The starting design was a 78-residue minibinder modelled against a DUF922 domain-containing Zn-dependent protease from Hyphomicrobiales.

Target sequence: MGLLAGLLFLGGWTVKGTEVTERYYPIAGRSHAELLASVKRHGPRGGSAYGIGFIDFFPGYRFETKSGACRIRDADVGLRIALKLPQWKGPDDAPRSVKRLAARFERAIRAHEFQHVKIAKRHARRMAQALSRMRAEDNCWILRRKANELIARHKKEHLGSQRAFDNRTRKGIKRLL

Starting binder: MKPIESFKKGDETLEVYYSKGEYYVILSVKDKEDELPPNFNMSFKNKKDALQFADQIKKEAEKGKDLFPEPFDRTEFR

The predicted pose of the binder on its target:
Amino acid sequence: MGLLAGLLFLGGWTVKGTEVTERYYPIAGRSHAELLASVKRHGPRGGSAYGIGFIDFFPGYRFETKSGACRIRDADVGLRIALKLPQWKGPDDAPRSVKRLAARFERAIRAHEFQHVKIAKRHARRMAQALSRMRAEDNCWILRRKANELIARHKKEHLGSQRAFDNRTRKGIKRLL
Amino acid sequence: MKPIESFKKGDETLEVYYSKGEYYVILSVKDKEDELPPNFNMSFKNKKDALQFADQIKKEAEKGKDLFPEPFDRTEFR
Repeated sequence: MGLLAGLLFLGGWTVKGTEVTERYYPIAGRSHAELLASVKRHGPRGGSAYGIGFIDFFPGYRFETKSGACRIRDADVGLRIALKLPQWKGPDDAPRSVKRLAARFERAIRAHEFQHVKIAKRHARRMAQALSRMRAEDNCWILRRKANELIARHKKEHLGSQRAFDNRTRKGIKRLL
Repeated sequence: MKPIESFKKGDETLEVYYSKGEYYVILSVKDKEDELPPNFNMSFKNKKDALQFADQIKKEAEKGKDLFPEPFDRTEFR
């Protein structure tokens, strides 16, 4: 049943599942050198990155009070992800080899950024599972405090995974141009 | 929809709502133009439990604690 999640989603208070928004920066040129210069001029972080993304986590969990104790009945963790990707802007009459390079660059950067999305989804699932497995506590306030600590630890682990992926792939990405 | 309970501290808001058999305690932060920072929603089957929980958050906030104790840091990746 998605009605409860749909109502909360429609109310704008939380994100369920994964929301991905793509935005673009222009790339252009009549040669490899001009295309590279365009990426350096317009790309994220002053051209030092060919793509960039931002991730926000949206935890939600349901408390249950039984026998004077509080526990999490179930949990979910939504994601909002914003990507900034290259987009070919021409000219249309640029050499075919340049247009093909730009298209390959666009595809490769997009594919790379979507691996980051997959990593985030894995960590969101792991976080939700960990929340759902928490031990009962004497009251919901204690449980909330421990849940907050668990969320922070999982966010830190997620950051480490994202950095490791970028480290492993940096050379390949730099070679695209 | 009108909240059963509402409390603000700076840019942070606590609200209690009833919807479809659950009482929600929702912590949110004032949104910036292009971004909605993470929020928490916690729910209860029982109104008394939800209101007691919300009251405890309010009391801690009145002692100077933030409603959102963990940082709202976005993860950047390349």

The binder lay along the target through two strand pairings. In its fourth strand, N41 and S43 made backbone hydrogen bonds with target Y61 and F63; in its fifth, T75 and F77 paired with target I55 and G53. The binder's helix rested on target W141, with F53 also reaching target F63, C140 and R144. All structures and binding effects described here were computed, not measured.

Each trial was compared with the baseline, the best design up to that point. Substitutions always refer to the binder.

## Trial 1

L27->E, F40->Y and R78->V were made together. L27 had grazed target R144, and F40 had packed on target P59 and I151. R78 had lain against target A49 and the like-charged R45, with its backbone bonded to target H112 and D166.

Predicted binding was essentially unchanged. E27 only brushed target W13, Y40 added target N148, and V78 added target I52 while keeping the backbone bonds. Any relief from removing the charge repulsion may have been offset elsewhere, as binder N39 lost its hydrogen bond to target W13.

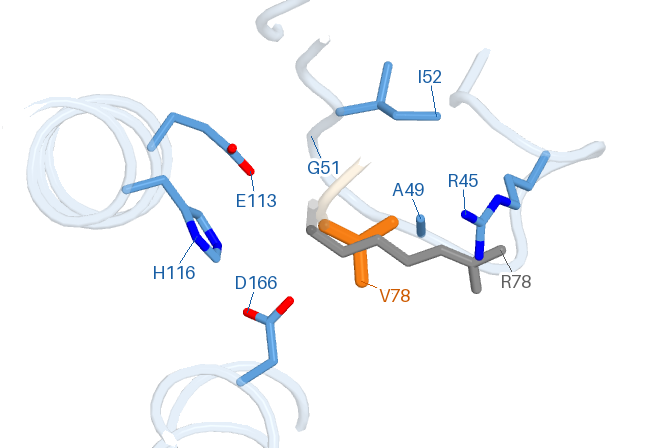
R78->V near target R45, A49 and I52, with the old side chain gray, the new one orange and target residues blue. Each close-up shows one of several predicted models, with close polar atoms joined by dashes; some don't hold up in repeat predictions, and the text doesn't count them.

## Trial 2

Next came F44->K and I57->M. F44 had packed on target F63 and C140, and I57, in the helix, on target W141.

Predicted affinity was far lower. The model gave no reliable placement, so new contacts could not be read. A charged lysine would plausibly suit this nonpolar patch poorly, although the methionine may have contributed.

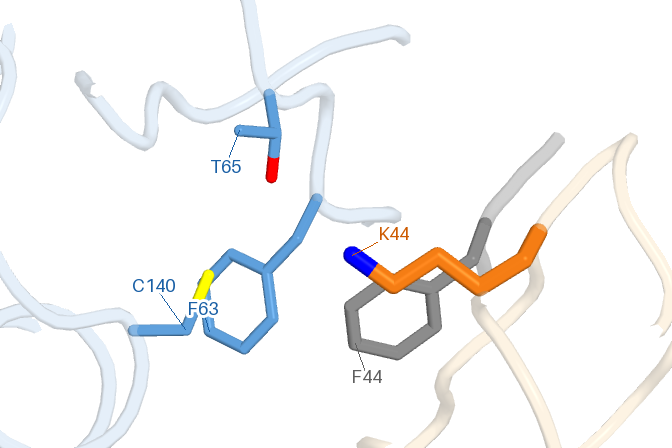
F44->K with target F63, T65 and C140.

## Trial 3

P38->D replaced a fourth-strand proline that had only skimmed target F58.

This made little difference to predicted binding. D38 sat just within reach of target T14 and F58. Binder Y17 and Y24 gained packing near the target's N-terminus, while N39 lost its hydrogen bond. Position 38 appeared too peripheral to matter much.

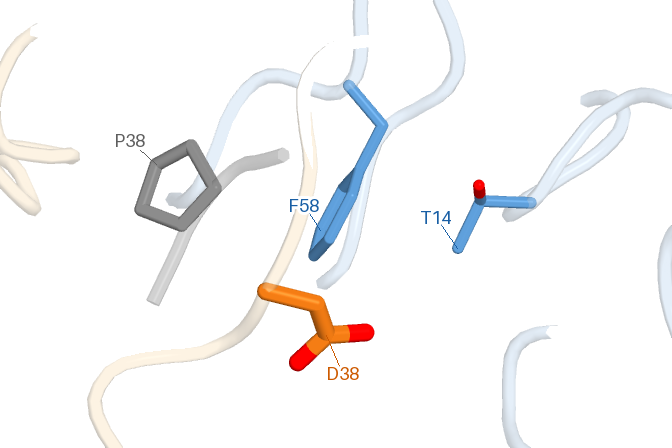
P38->D near target T14 and F58, with the old binder laid onto the new pose.

## Trial 4

F44->W enlarged the aromatic side chain that had rested on target F63 and C140.

Predicted affinity stayed about level. W44 kept target F63 but not C140, and binder D49 lost a hydrogen bond to target T65. Together with trial 2, this suggested that an aromatic face against F63 was sufficient and extra bulk added nothing.

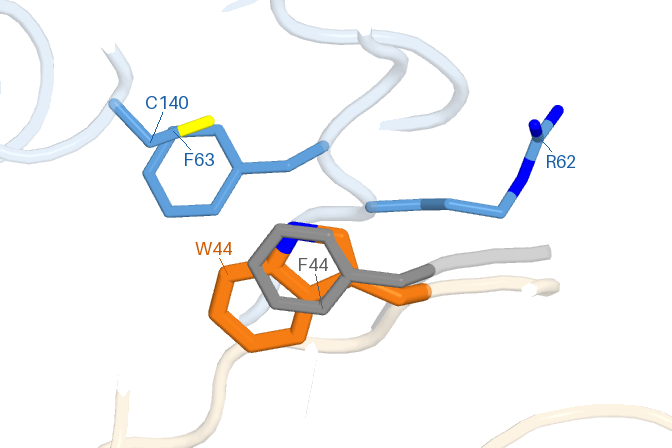
F44->W beside target R62, F63 and C140.

## Trial 5

M42->I altered a residue in the middle of the fourth strand, where methionine had touched target Y61, F63 and R144.

Predicted binding was stronger, and this design became the baseline. I42 packed on both target aromatics, while binder N39 gained contact with target F58 and binder E70 with target A152. Isoleucine is branched at its beta carbon and favors strands, so it may have steadied the pairing while preserving nonpolar packing.

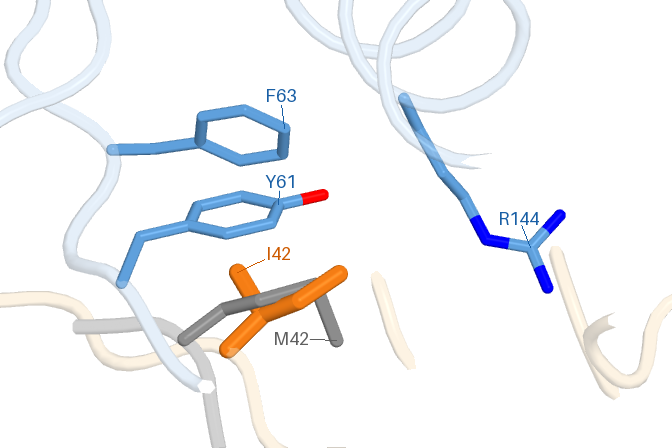
M42->I with target Y61, F63 and R144.

## Trial 6

F40->M was combined with R78->E. F40 had packed on target P59 and I151. The terminal R78 had touched target A49 and bonded through its backbone to target H112 and D166.

The pair improved predicted binding, and both substitutions were carried forward. M40 retained only target P59. E78 kept the backbone bonds and formed a salt bridge with target R45. Charge complementarity was an appealing explanation, since uncharged valine had brought no net gain in trial 1, but neither substitution was tested alone.

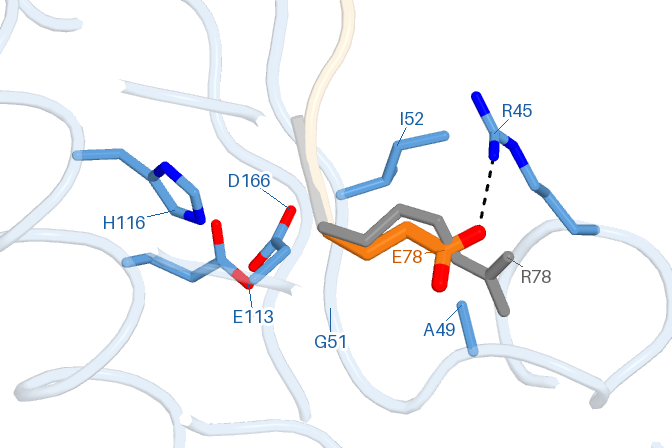
R78->E near target R45, A49 and D166.

## Trial 7

This trial combined M40->N, S43->R and E70->W. M40 had packed on target P59. S43 had paired with the backbone of target Y61 and F63 and touched R62. E70 had contacted target A152 and formed a salt bridge with target K155.

Predicted affinity was about the same. N40 hydrogen-bonded to the backbone of target P59. R43 kept the pairing and gained a salt bridge with target D76, but approached the positive target K16. W70 traded its salt bridge for packing on target N148 and I151. Gains and losses may have cancelled.

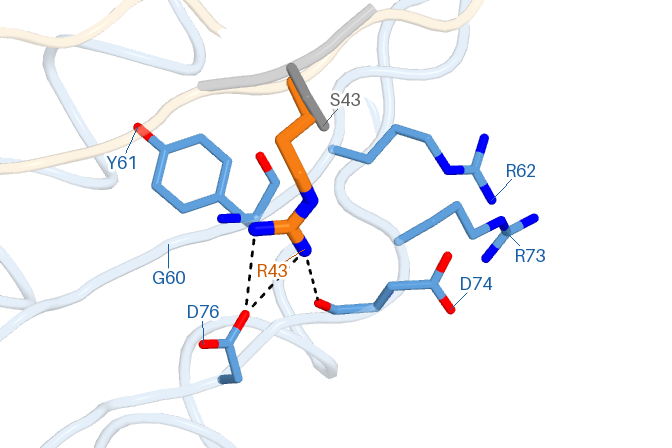
S43->R among target Y61, R62, D74 and D76.

## Trial 8

The substitutions were E22->N, I42->G and P69->D. E22 had formed a salt bridge with target R62, I42 had packed on target Y61, F63 and R144, and P69 had rested on target N148.

Predicted binding was weaker. N22 and G42 were left with only marginal contacts, although D69 hydrogen-bonded to target N148. The binder shifted, and its L36 lost hold of target W13, F58 and R80. Glycine offers no side chain for packing and tends to destabilize strands, making it a likely contributor alongside the lost salt bridge.

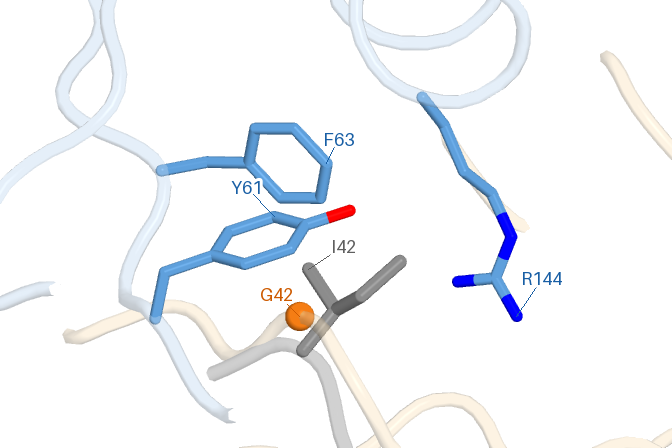
I42->G with target Y61, F63 and R144.

## Trial 9

N39->P and M40->Q changed adjacent strand residues. N39 had bonded to the backbone of target W13 and packed on target F58, while M40 had touched target P59.

The result was lower predicted affinity. Binder P39 made only glancing contacts, and Q40 kept target P59 while adding a hydrogen bond to target N148. Binder L36 again lost its contacts. Because an amide at position 40 had been tolerated in trial 7, the likelier cause was proline, which restricts the backbone and lacks an amide hydrogen.

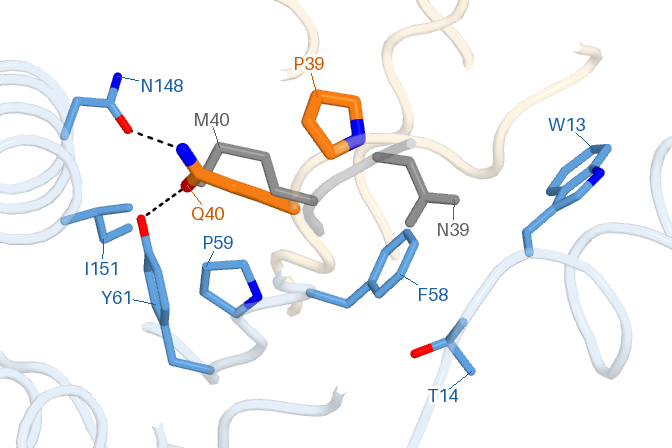
N39->P and M40->Q near target W13, F58, P59 and N148.

## Trial 10

L36->F and R74->W changed two loop residues. L36 had nestled among target F9, W13, T14 and F58, with a backbone bond to target R80. R74 had packed on target F54 and formed a salt bridge with target D56.

Predicted binding was greatly reduced. F36 contacted only target R80, and W74 kept its packing but could not make the salt bridge. Either a poor fit of the rigid ring at position 36 or the missing charge pair could have been responsible.

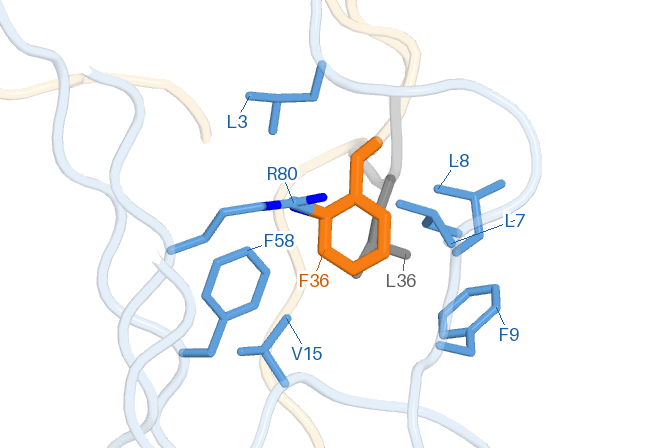
L36->F with target L7, L8, F9, F58 and R80.

## Trial 11

I42->M, a return to the starting residue, came with F53->V. I42 had touched target Y61, F63 and R144; F53 had spanned target F63, C140, W141 and R144.

Predicted affinity fell. M42 had the same partners, but V53 reached only target C140 and W141. The reversion probably explained some of the loss, given trial 5. Valine, being short and poorly suited to helices, may have added to it.

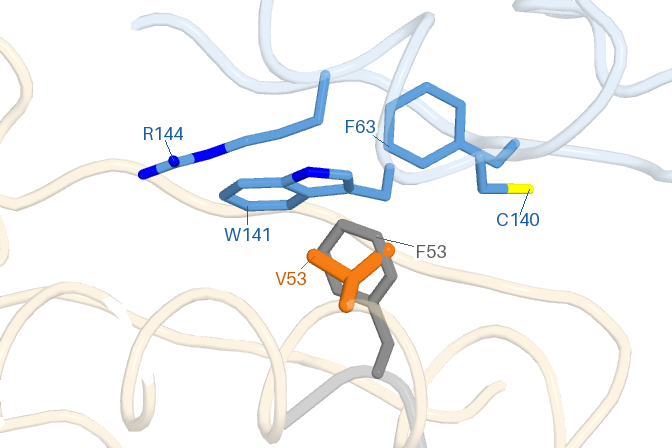
F53->V with target F63, C140, W141 and R144.

## Trial 12

Y24->F was paired with S43->E. Y24 had packed on target W13, and S43 had made backbone bonds to target Y61 and F63 beside R62.

Weaker predicted binding followed. F24 had no persistent target contact. E43 gained a salt bridge with target K16 but lost the backbone bond to F63, and binder E22 lost its bridge to target R62. Disturbed pairing may have mattered, since the tolerated arginine in trial 7 had preserved both backbone bonds.

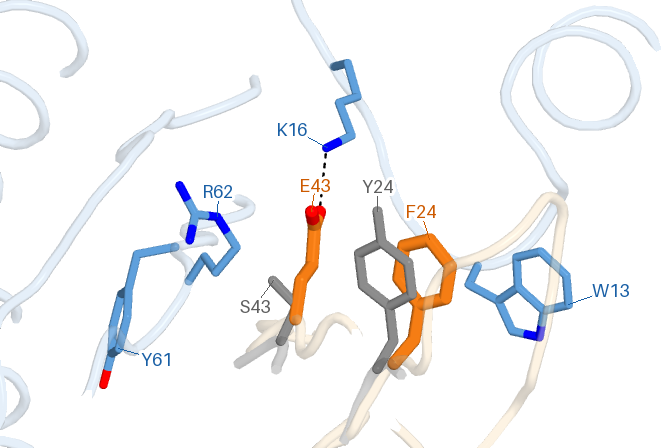
S43->E and Y24->F near target W13, K16, Y61 and R62.

## Trial 13

E76->M replaced a fifth-strand glutamate that had formed a salt bridge with target R45 and packed on target F54.

There was no appreciable change in predicted binding. M76 packed on target I52 and F54. This nonpolar contact may have compensated for the lost bridge, particularly with binder E78 available to pair with R45.

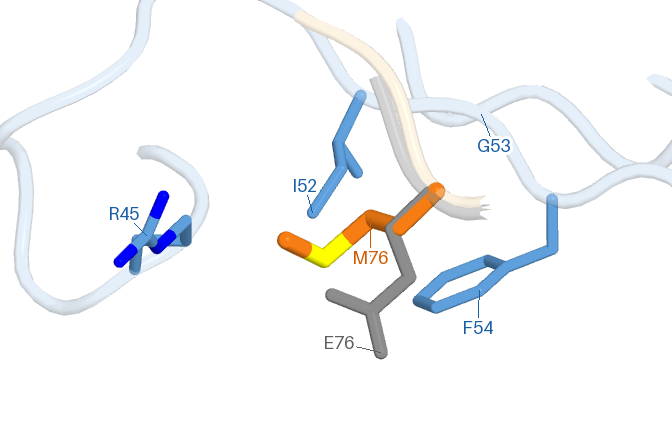
E76->M with target R45, I52 and F54.

## Trial 14

Y24->L and F53->L replaced two aromatics. Y24 had rested on target W13, and F53 on target F63, C140, W141 and R144.

Predicted affinity held roughly steady. L24 still packed on target W13, while L53 kept target W141 and R144. Neither ring therefore seemed essential. Leucine is longer than valine and more at home in a helix, which may explain why it was tolerated at position 53.

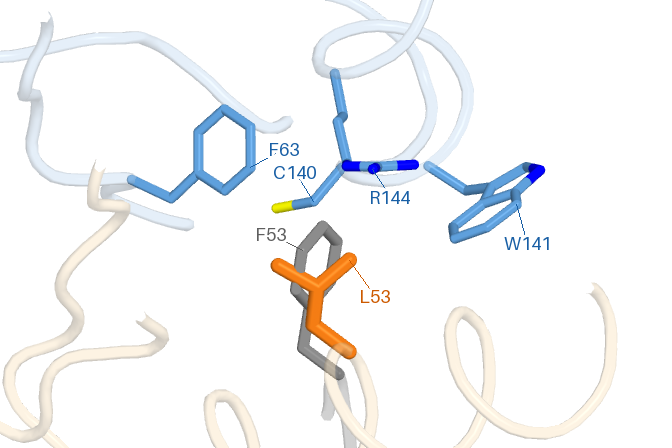
F53->L with target F63, C140, W141 and R144.

## Trial 15

Y24->N, M40->W and K45->D were introduced together. Y24 had touched target W13, M40 target P59, and K45 target R62.

Predicted binding was much weaker. N24 still met target W13, and W40 spread over target P59, N148 and I151, but D45 made no lasting contact. Binder I42 lost target R144, and binder F53 lost target C140. Tryptophan may have crowded this region, though phenylalanine and tyrosine had fitted there. The contacts did not clearly account for so large a drop.

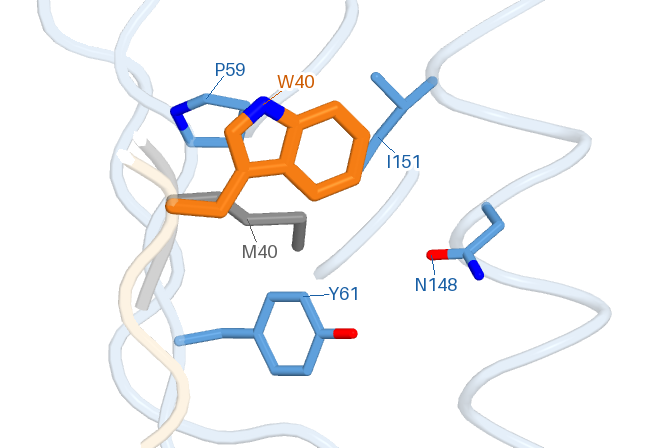
M40->W with target P59, Y61, N148 and I151.

## Trial 16

This trial made P38->S, N39->Q and T75->I. P38 had brushed target D56, F58 and R80. N39 had bonded to target W13 and packed on F58. T75 had paired with target I55 and touched H158.

Predicted affinity was higher, and all three entered the baseline. S38 remained peripheral, and Q39 kept target F58 without the hydrogen bond. I75 preserved the pairing and extended its packing to target L159, while binder P37 gained a backbone bond to target R80. Isoleucine retains threonine's branching with more nonpolar surface, a plausible benefit, but its contribution was not isolated.

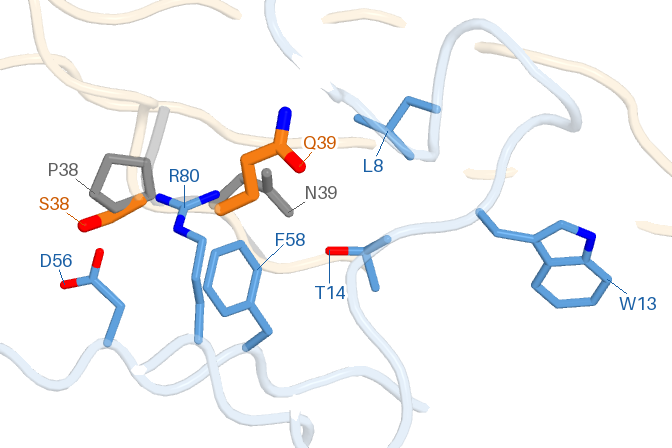
N39->Q and P38->S near target W13, D56, F58 and R80.

## Trial 17

N41->E changed a residue whose backbone had paired with target P59 and Y61.

Predicted binding was reduced, so asparagine stayed. E41 kept the pairing and added a hydrogen bond to target T14 and a salt bridge with target K16. These contacts did not explain the loss; the cost of stripping water from a carboxylate was one possibility.

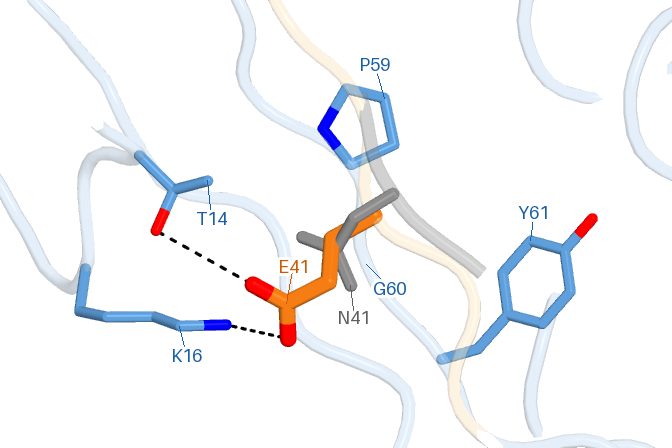
N41->E with target T14, K16, P59 and Y61.

## The resulting design

The best design came from trial 16 and carried P38->S, N39->Q, F40->M, M42->I, T75->I and R78->E. Its predicted binding was much stronger than that of the start, and its interface was modelled with confidence.

Final binder: MKPIESFKKGDETLEVYYSKGEYYVILSVKDKEDELPSQMNISFKNKKDALQFADQIKKEAEKGKDLFPEPFDRIEFE

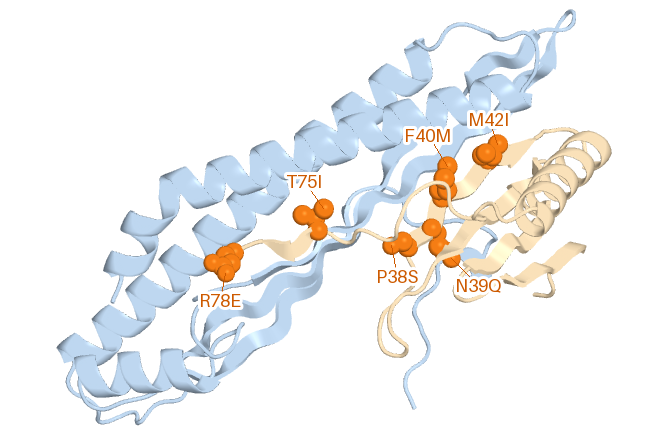
The whole final complex, with the target pale blue, the binder pale orange and side chains that differ from the start as orange spheres.

The predictions favored keeping both strand pairings: binder positions 41 and 43 along target P59 to F63, and positions 75 and 77 along target G53 to I55. Around target Y61, F63 and W141, they favored nonpolar side chains, with isoleucine at 42, an aromatic at 44, and phenylalanine or leucine at 53. Isoleucine at 42 was the only gain shown by a single substitution. The best design also placed isoleucine at 75 against target H158 and L159 and retained F77 against target I55, L83 and H116.

Among charges, the predictions favored designs with glutamate at 78 facing target R45 and arginine at 74 facing target D56, though neither was tested alone. Binder positions 38 and 76 tolerated change, and 40 accepted several side chains.

Glutamate at 41 was disfavored on its own. Other choices to avoid, on the weaker evidence of combined substitutions, were proline at 39, glycine at 42, glutamate at 43, lysine at 44, valine at 53 and bulky rings at 36 and 74, as well as tryptophan at 40. Added contacts alone did not guarantee stronger predicted binding.